# A minibinder for a Campylobacter phosphorelay protein

The binder covers a largely helical surface of a Campylobacter phosphorelay protein, where nonpolar patches lie among charged side chains. The target sequence may represent just one domain, and the binder is 68 residues long.

Target: MLTFGRIAQIFFDEADMGLLKELETKYDFDVIDDFMTHFGVMSMSLEPLIVGLSKPEAFESSVGEILRIFRNLHSASKFLGLEPVAKFMGLCLNLCEGLNQAKSSDCVASDELVDWLLLAADQIESYRRNIDNDEVYFTIINPKLIKMPLELIKQS

Starting binder: MKLTYAEEWLEFIAAYQGEDAAENLRAFFSSPSFPRWMAYLLKNGAITEDDLEYYSEESQERIRAYAQ

Modelled complex:
Amino acid sequence: MLTFGRIAQIFFDEADMGLLKELETKYDFDVIDDFMTHFGVMSMSLEPLIVGLSKPEAFESSVGEILRIFRNLHSASKFLGLEPVAKFMGLCLNLCEGLNQAKSSDCVASDELVDWLLLAADQIESYRRNIDNDEVYFTIINPKLIKMPLELIKQS
Amino acid sequence: MKLTYAEEWLEFIAAYQGEDAAENLRAFFSSPSFPRWMAYLLKNGAITEDDLEYYSEESQERIRAYAQ
Repeated sequence: MLTFGRIAQIFFDEADMGLLKELETKYDFDVIDDFMTHFGVMSMSLEPLIVGLSKPEAFESSVGEILRIFRNLHSASKFLGLEPVAKFMGLCLNLCEGLNQAKSSDCVASDELVDWLLLAADQIESYRRNIDNDEVYFTIINPKLIKMPLELIKQS
Repeated sequence: MKLTYAEEWLEFIAAYQGEDAAENLRAFFSSPSFPRWMAYLLKNGAITEDDLEYYSEESQERIRAYAQ
């Protein structure tokens, strides 16, 4: 009767709208374009800033810039109803707020935290691509991110 | 090297990711897209005036101008 390819296409065609198209039902194109431009710039900036957390001379400013990025993306994604993105940004924000509270003039971020945040940056870029490519679903969370860092700082 | 200012950030990005990446970032901050998006979030209550304190005074002025 129906082939496997036909059955799979029927399920996809009836099930779900792509993430970008879903946003386009709620917001003007210019709003979405501005959001996606901002998201791309912030996502691209995360890796060098996270590396800066391991360097005594860059640590304080990197913490501030990373917090600004996570706060903004958390607020924006929550407003736009991008729930998986908002939840993950909130997790990253809470972790980096903890780093900010624990930091002192003679410390940097721990290797464990830097490694975790680098994986988180990859996950965030995956979320951006999922929207930009009009995919149906957000990429599942990398299993390595489920295990939260135990040590946030180390002596520099 | 210090990363406490937009120009220092661009220099760090250029050294770390290449001049093309830094040029794209500079173009973004110079474009209306950044303050226009921030103003949209502000006007819709997604962020507040308190959230703007995390940005430079120059950025705050640009964002408020677009929110008018």

At the outset, the binder's first helix lies over target M44, S45, P48, L49 and V51, and its second meets target T37, H38 and V41. The third stretches from target V31 and D34 to A76 and F79, while binder Y54 and Y55 reach target R71 and R68.

All structures and outcomes here come from computation, and none has been measured. Each variant is compared with the baseline, the best design up to that point.

## Y to L at position 55

Binder Y55 sits in a loop and rests against target R68. Can leucine take its place?

Predicted affinity falls sharply. The binder adopts a different pose, with L55 against target F4. A flat aromatic ring can lie along an arginine side chain, and branched leucine probably imitates that poorly.

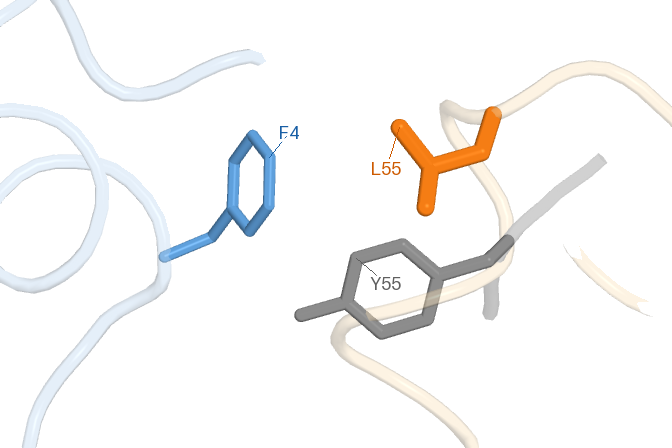
Y to L at position 55 near target F4, with the old binder laid onto the new pose, the old side chain gray, the new one orange and target residues blue. In every panel, a dashed line is a polar contact in that particular model; only those that persist from model to model count as bonds in the text.

## M to L at position 1

Binder M1, at the start of the chain, has no lasting contact with the target. What happens when it becomes leucine?

The variant comes out far behind in the prediction. L1 finds no regular partner either, yet the pose changes. The contacts do not explain so large an effect.

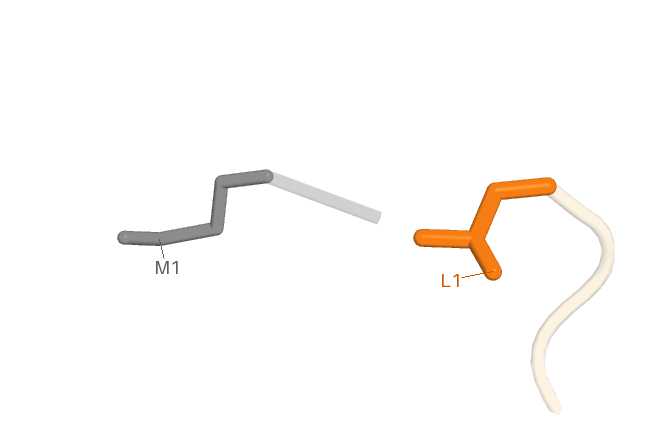
M to L at position 1, with the old binder laid onto the new pose and no target residue close enough to draw.

## Y to F at position 55

Phenylalanine keeps the ring that binder Y55 lays against target R68 but lacks the hydroxyl. How do they compare?

Predicted affinity falls, though less than with leucine. Again the pose shifts, and F55 meets target F4. The ring seems to supply only part of what tyrosine offers, with the hydroxyl also helping to position the binder.

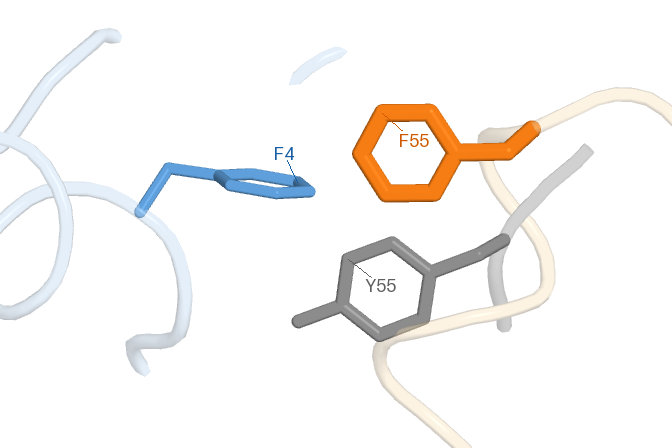
Y to F at position 55 near target F4, with the old binder laid onto the new pose.

## Y to A at position 55

What if binder Y55, which leans on target R68, is cut back to alanine?

Predicted affinity drops steeply, and the model cannot place the binder reliably. A methyl group offers neither ring nor hydroxyl, so this end of the interface presumably loses an anchor.

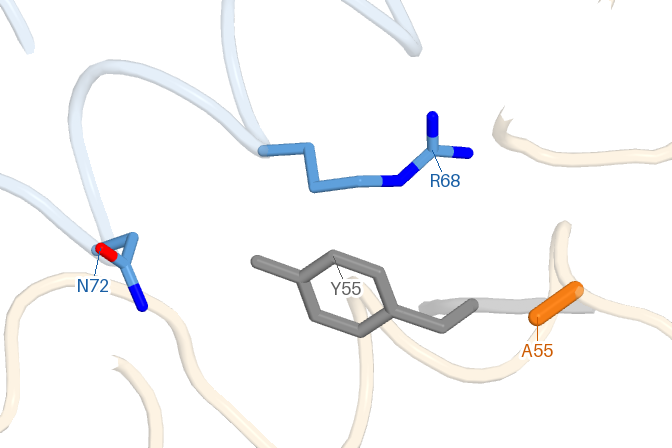
Y to A at position 55 near target R68 and N72, with the variant laid onto the earlier pose.

## Y to R at position 16 and F to L at position 28

Binder Y16, in the first helix, covers target P48 and V51. Binder F28, in the second, lies against target T37, H38 and V41. How do arginine and leucine fare in their respective places?

The pair lands far behind in the prediction, with no dependable pose. Both substitutions remove a ring from the interface, and one brings charge to a nonpolar patch. Either or both could be responsible.

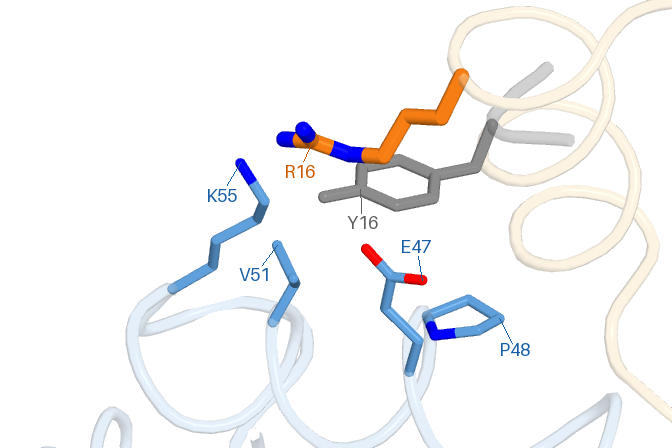
Y to R at position 16, with target E47, P48, V51 and K55.

## F to I at position 28

Can isoleucine replace binder F28 against target T37, H38 and V41?

Predicted affinity falls a long way, and the binder's placement becomes uncertain. Isoleucine is hydrophobic too, but it is shorter and branches near the backbone. This patch probably needs the reach and flat face of a ring.

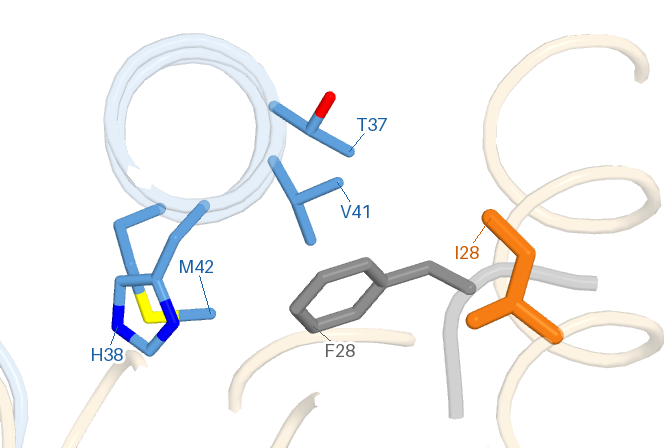
F to I at position 28 near target T37, H38, V41 and M42, with the variant laid onto the earlier pose.

## Y to K at position 55

What does lysine, long and flexible, do where binder Y55 meets target R68?

It leaves the variant far behind in the prediction, without a settled pose. The ring is gone, and a positive charge beside the arginine may add repulsion.

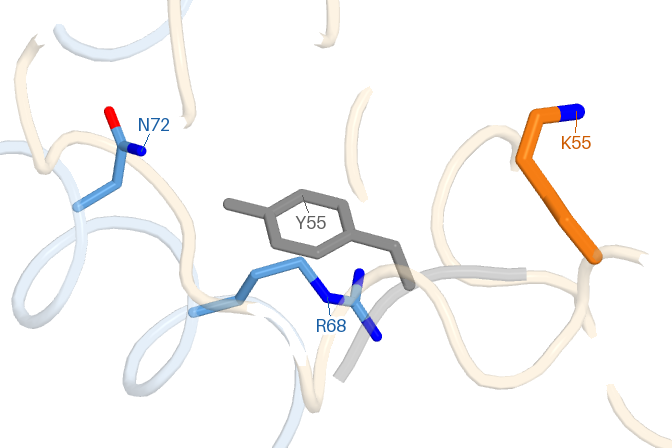
Y to K at position 55 near target R68 and N72, with the variant laid onto the earlier pose.

## S to D at position 33

Binder S33, in the third helix, forms a hydrogen bond with target D34. How does aspartate behave here?

Predicted affinity declines. The binder sits differently, and D33 has no consistent partner. A likely cause is that a hydrogen-bond donor has given way to a negative charge, which target D34 would repel.

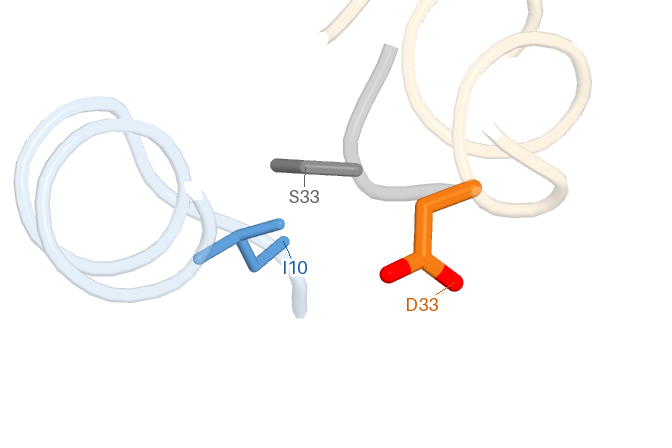
S to D at position 33 near target I10, with the old binder laid onto the new pose.

## A to I at position 46

Binder A46 lies in a loop, touching target F79. What comes of enlarging it to isoleucine?

The prediction shows a large fall in affinity and no reliable placement. Although isoleucine suits a phenyl ring chemically, there may be too little room for it in this loop.

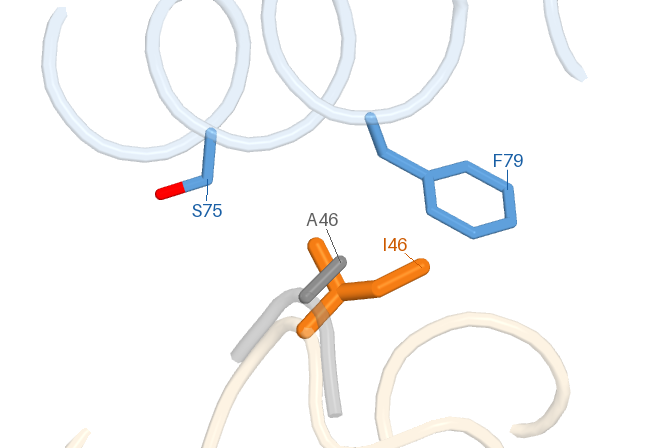
A to I at position 46, with target S75 and F79.

## Y to L at position 16 and M to A at position 38

Binder Y16 covers target P48 and V51, while binder M38, in the third helix, only grazes target H38 and N72. What follows from leucine at 16 and alanine at 38?

This variant comes out far behind in the prediction, and its pose is unresolved. Losing the ring over the proline could matter, as could losing methionine's bulk. The two effects cannot be separated.

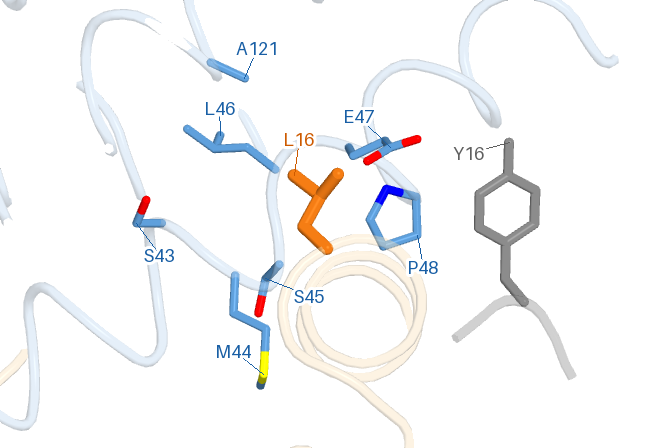
Y to L at position 16 near target M44, S45, E47 and P48, with the variant laid onto the earlier pose.

## K to F at position 2 and M to T at position 38

Binder K2, near the chain's start, has no regular target partner, and binder M38 brushes target H38 and N72. How does the design respond to phenylalanine at 2 and threonine at 38?

Predicted affinity falls. F2 stays unengaged, and T38 keeps only a faint contact with target H38. These small differences do not account for the decline or show which substitution causes it.

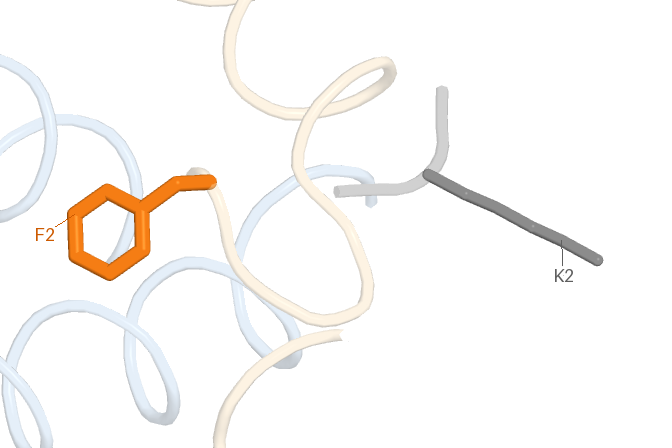
K to F at position 2, with the old binder laid onto the new pose and no target residue close enough to draw.

## F to Y at position 29

Binder F29, in the second helix, makes no sustained contact with the target. What does adding a hydroxyl do?

Predicted affinity rises, and this variant becomes the baseline. Y29 forms a hydrogen bond with target R68, while the backbone of binder Y54 loses its bond to that arginine. The exchange appears worthwhile, perhaps because tyrosine reaches a new partner while preserving the ring's place in the fold.

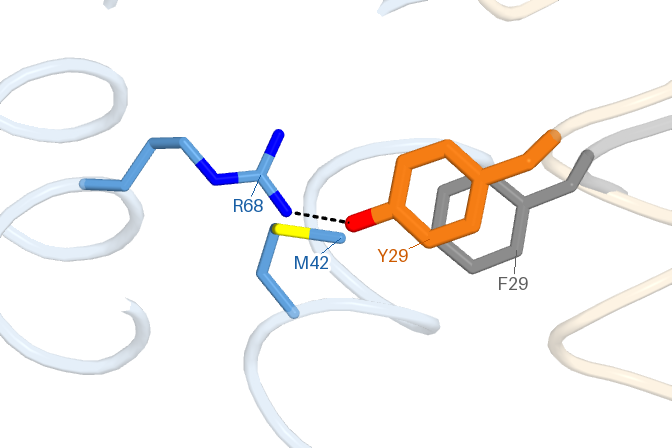
F to Y at position 29, with target M42 and R68.

## Y to L at position 40

Binder Y40, in the third helix, touches target V31 and F79. Is leucine a match for these nonpolar neighbors?

The variant trails far behind in the prediction, with no trustworthy pose. Leucine may be too short to span the patch, and it cannot make ring-to-ring contact with F79.

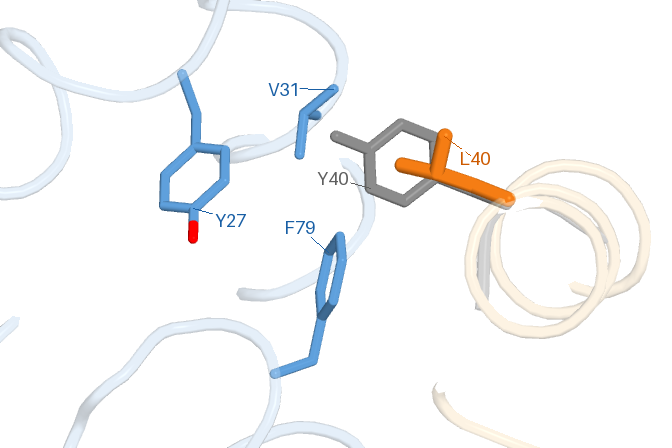
Y to L at position 40, with target Y27, V31 and F79.

## Q to D at position 17

In the current baseline, binder Q17, in the first helix, rests against target P48. What changes with aspartate?

Predicted affinity stays about level, and the baseline is kept. The shorter D17 only skims P48, which suggests that this particular contact contributes little.

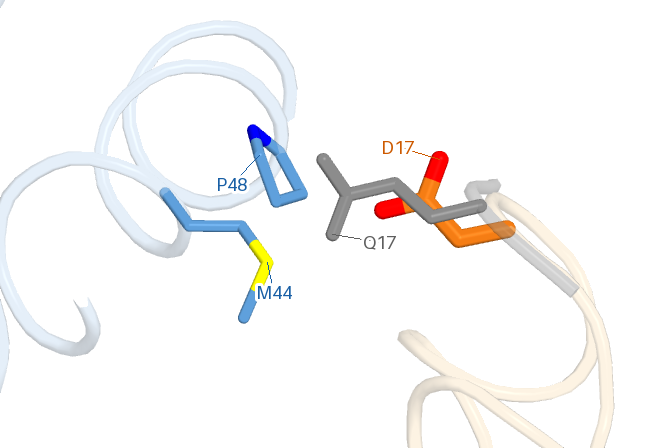
Q to D at position 17, with target M44 and P48.

## L to A at position 10 and F to Y at position 28

Binder L10, in the first helix, has no persistent target contact, whereas binder F28 lies against target T37, H38 and V41. What results from alanine at 10 and tyrosine at 28?

The pair comes out ahead in the prediction, and both substitutions join the baseline. A10 remains unengaged, and Y28 keeps the same neighbors, consistent with this patch suiting a ring. Elsewhere, binder A6 gains contact with target R68 and binder W9 with target S61 and S62, while binder Y54 stops leaning on target R71. The first helix may be settling differently, but neither substitution can be credited alone.

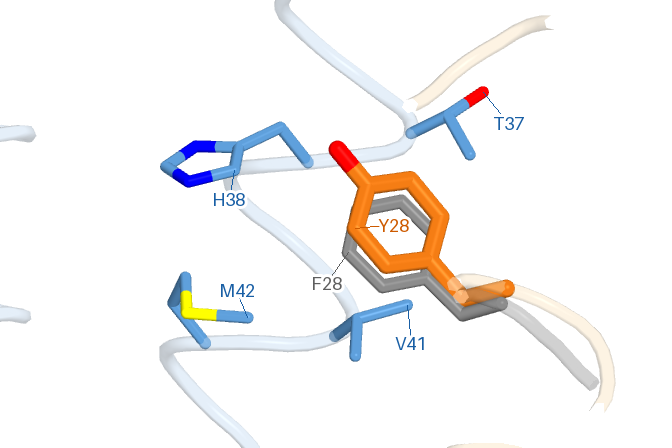
F to Y at position 28, with target T37, H38, V41 and M42.

## Y to A at position 55 on the current baseline

Binder Y55 now both rests against target R68 and hydrogen-bonds to it. How does alanine fare in this setting?

Predicted affinity falls, though less steeply than before. A55 has no stable target contact. Binder M1 picks up target S61, and binder L3 meets target G64 and R68. Meanwhile, binder A6 loses target R68, and the backbone of binder A46 loses a hydrogen bond to target S75. The new contacts apparently cannot make up for the tyrosine.

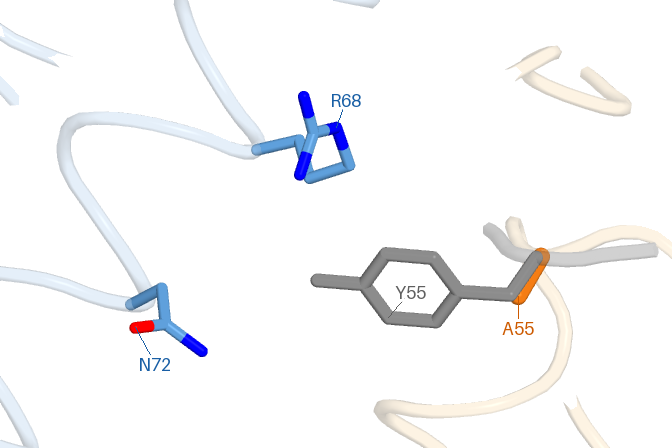
Y to A at position 55, with target R68 and N72.

## Y to E at position 40 and I to V at position 47

Binder Y40 spans target V31 and F79, and binder I47, in a loop, lightly touches target N72 and S75. What do glutamate at 40 and valine at 47 bring?

Predicted affinity falls heavily, and no pose emerges with confidence. Trading a ring for a charge on a nonpolar patch is a plausible cause, in line with the leucine result at 40, but valine's share is unknown.

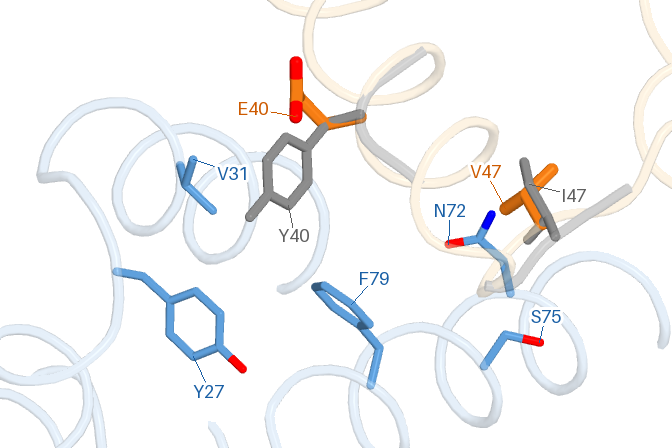
Y to E at position 40 and I to V at position 47 near target Y27, V31, N72, S75 and F79, with the variant laid onto the earlier pose.

## A to G at position 39

Binder A39 sits in the third helix without regularly touching the target. What is the effect of glycine?

The variant moves ahead in the prediction and becomes the baseline. G39 has no regular target contact either, so contacts leave the gain unexplained. Glycine usually destabilizes helices, though here it might let neighboring residues adjust.

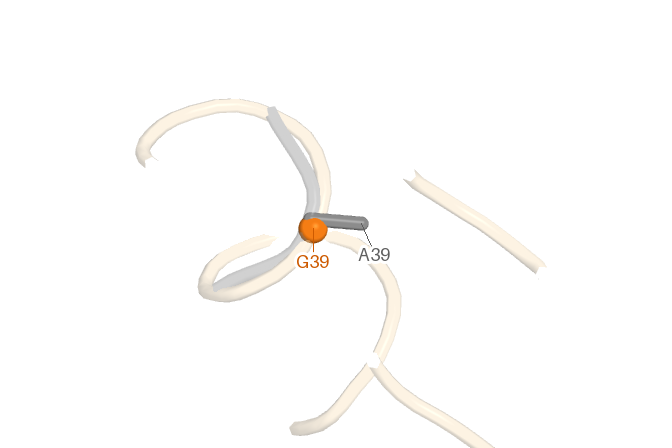
A to G at position 39, with no target residue close enough to draw.

## A to L at position 6

Binder A6, in the first helix, sits against target R68. How does the larger leucine do there?

Predicted affinity goes down, so the baseline stays. L6 makes no lasting target contact, binder M1 loses target A58, and binder Y16 no longer rests against target K55. The extra bulk may displace the helix.

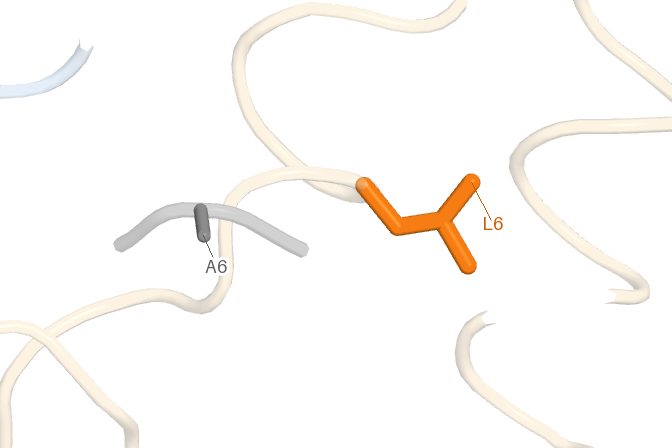
A to L at position 6, with the old binder laid onto the new pose and no target residue close enough to draw.

## What this target wants from a binder

The best design carries L to A at position 10, F to Y at position 28, F to Y at position 29 and A to G at position 39. It comes out far ahead of the start in the prediction, and its interface is modelled with confidence.

Final binder: MKLTYAEEWAEFIAAYQGEDAAENLRAYYSSPSFPRWMGYLLKNGAITEDDLEYYSEESQERIRAYAQ

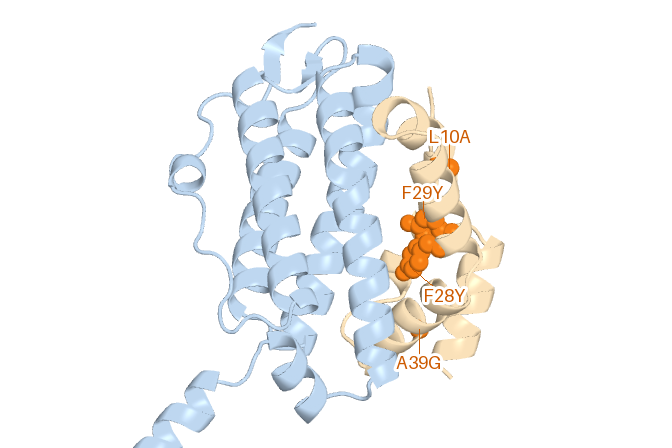
The final complex, with the target pale blue, the binder pale orange and side chains that differ from the start as orange spheres.

The predictions favor aromatic side chains across this surface. Around target R68, they favor tyrosine at binder positions 29 and 55, each offering a hydrogen bond. They also favor a ring at 28 against target T37, H38 and V41, and Y40 over target V31 and F79. Binder Y16 covers target P48 and V51 and hydrogen-bonds to target K55, though it is only ever replaced alongside another substitution.

Near target D34, the modelled interface uses a hydrogen bond from binder S33 and a salt bridge from binder R36. Binder W9, F12 and I13 cover the region around target P48 and L49, and binder W37 meets target D34, F35 and H38. Apart from S33, these binder residues remain untested.

Small residues are favored at binder positions 6 and 46, and at 39 for less clear reasons, while position 17 tolerates aspartate. The predictions argue against replacing interface rings with aliphatic or charged side chains, adding bulk at those close alanine contacts, and placing like charges opposite target D34 or R68.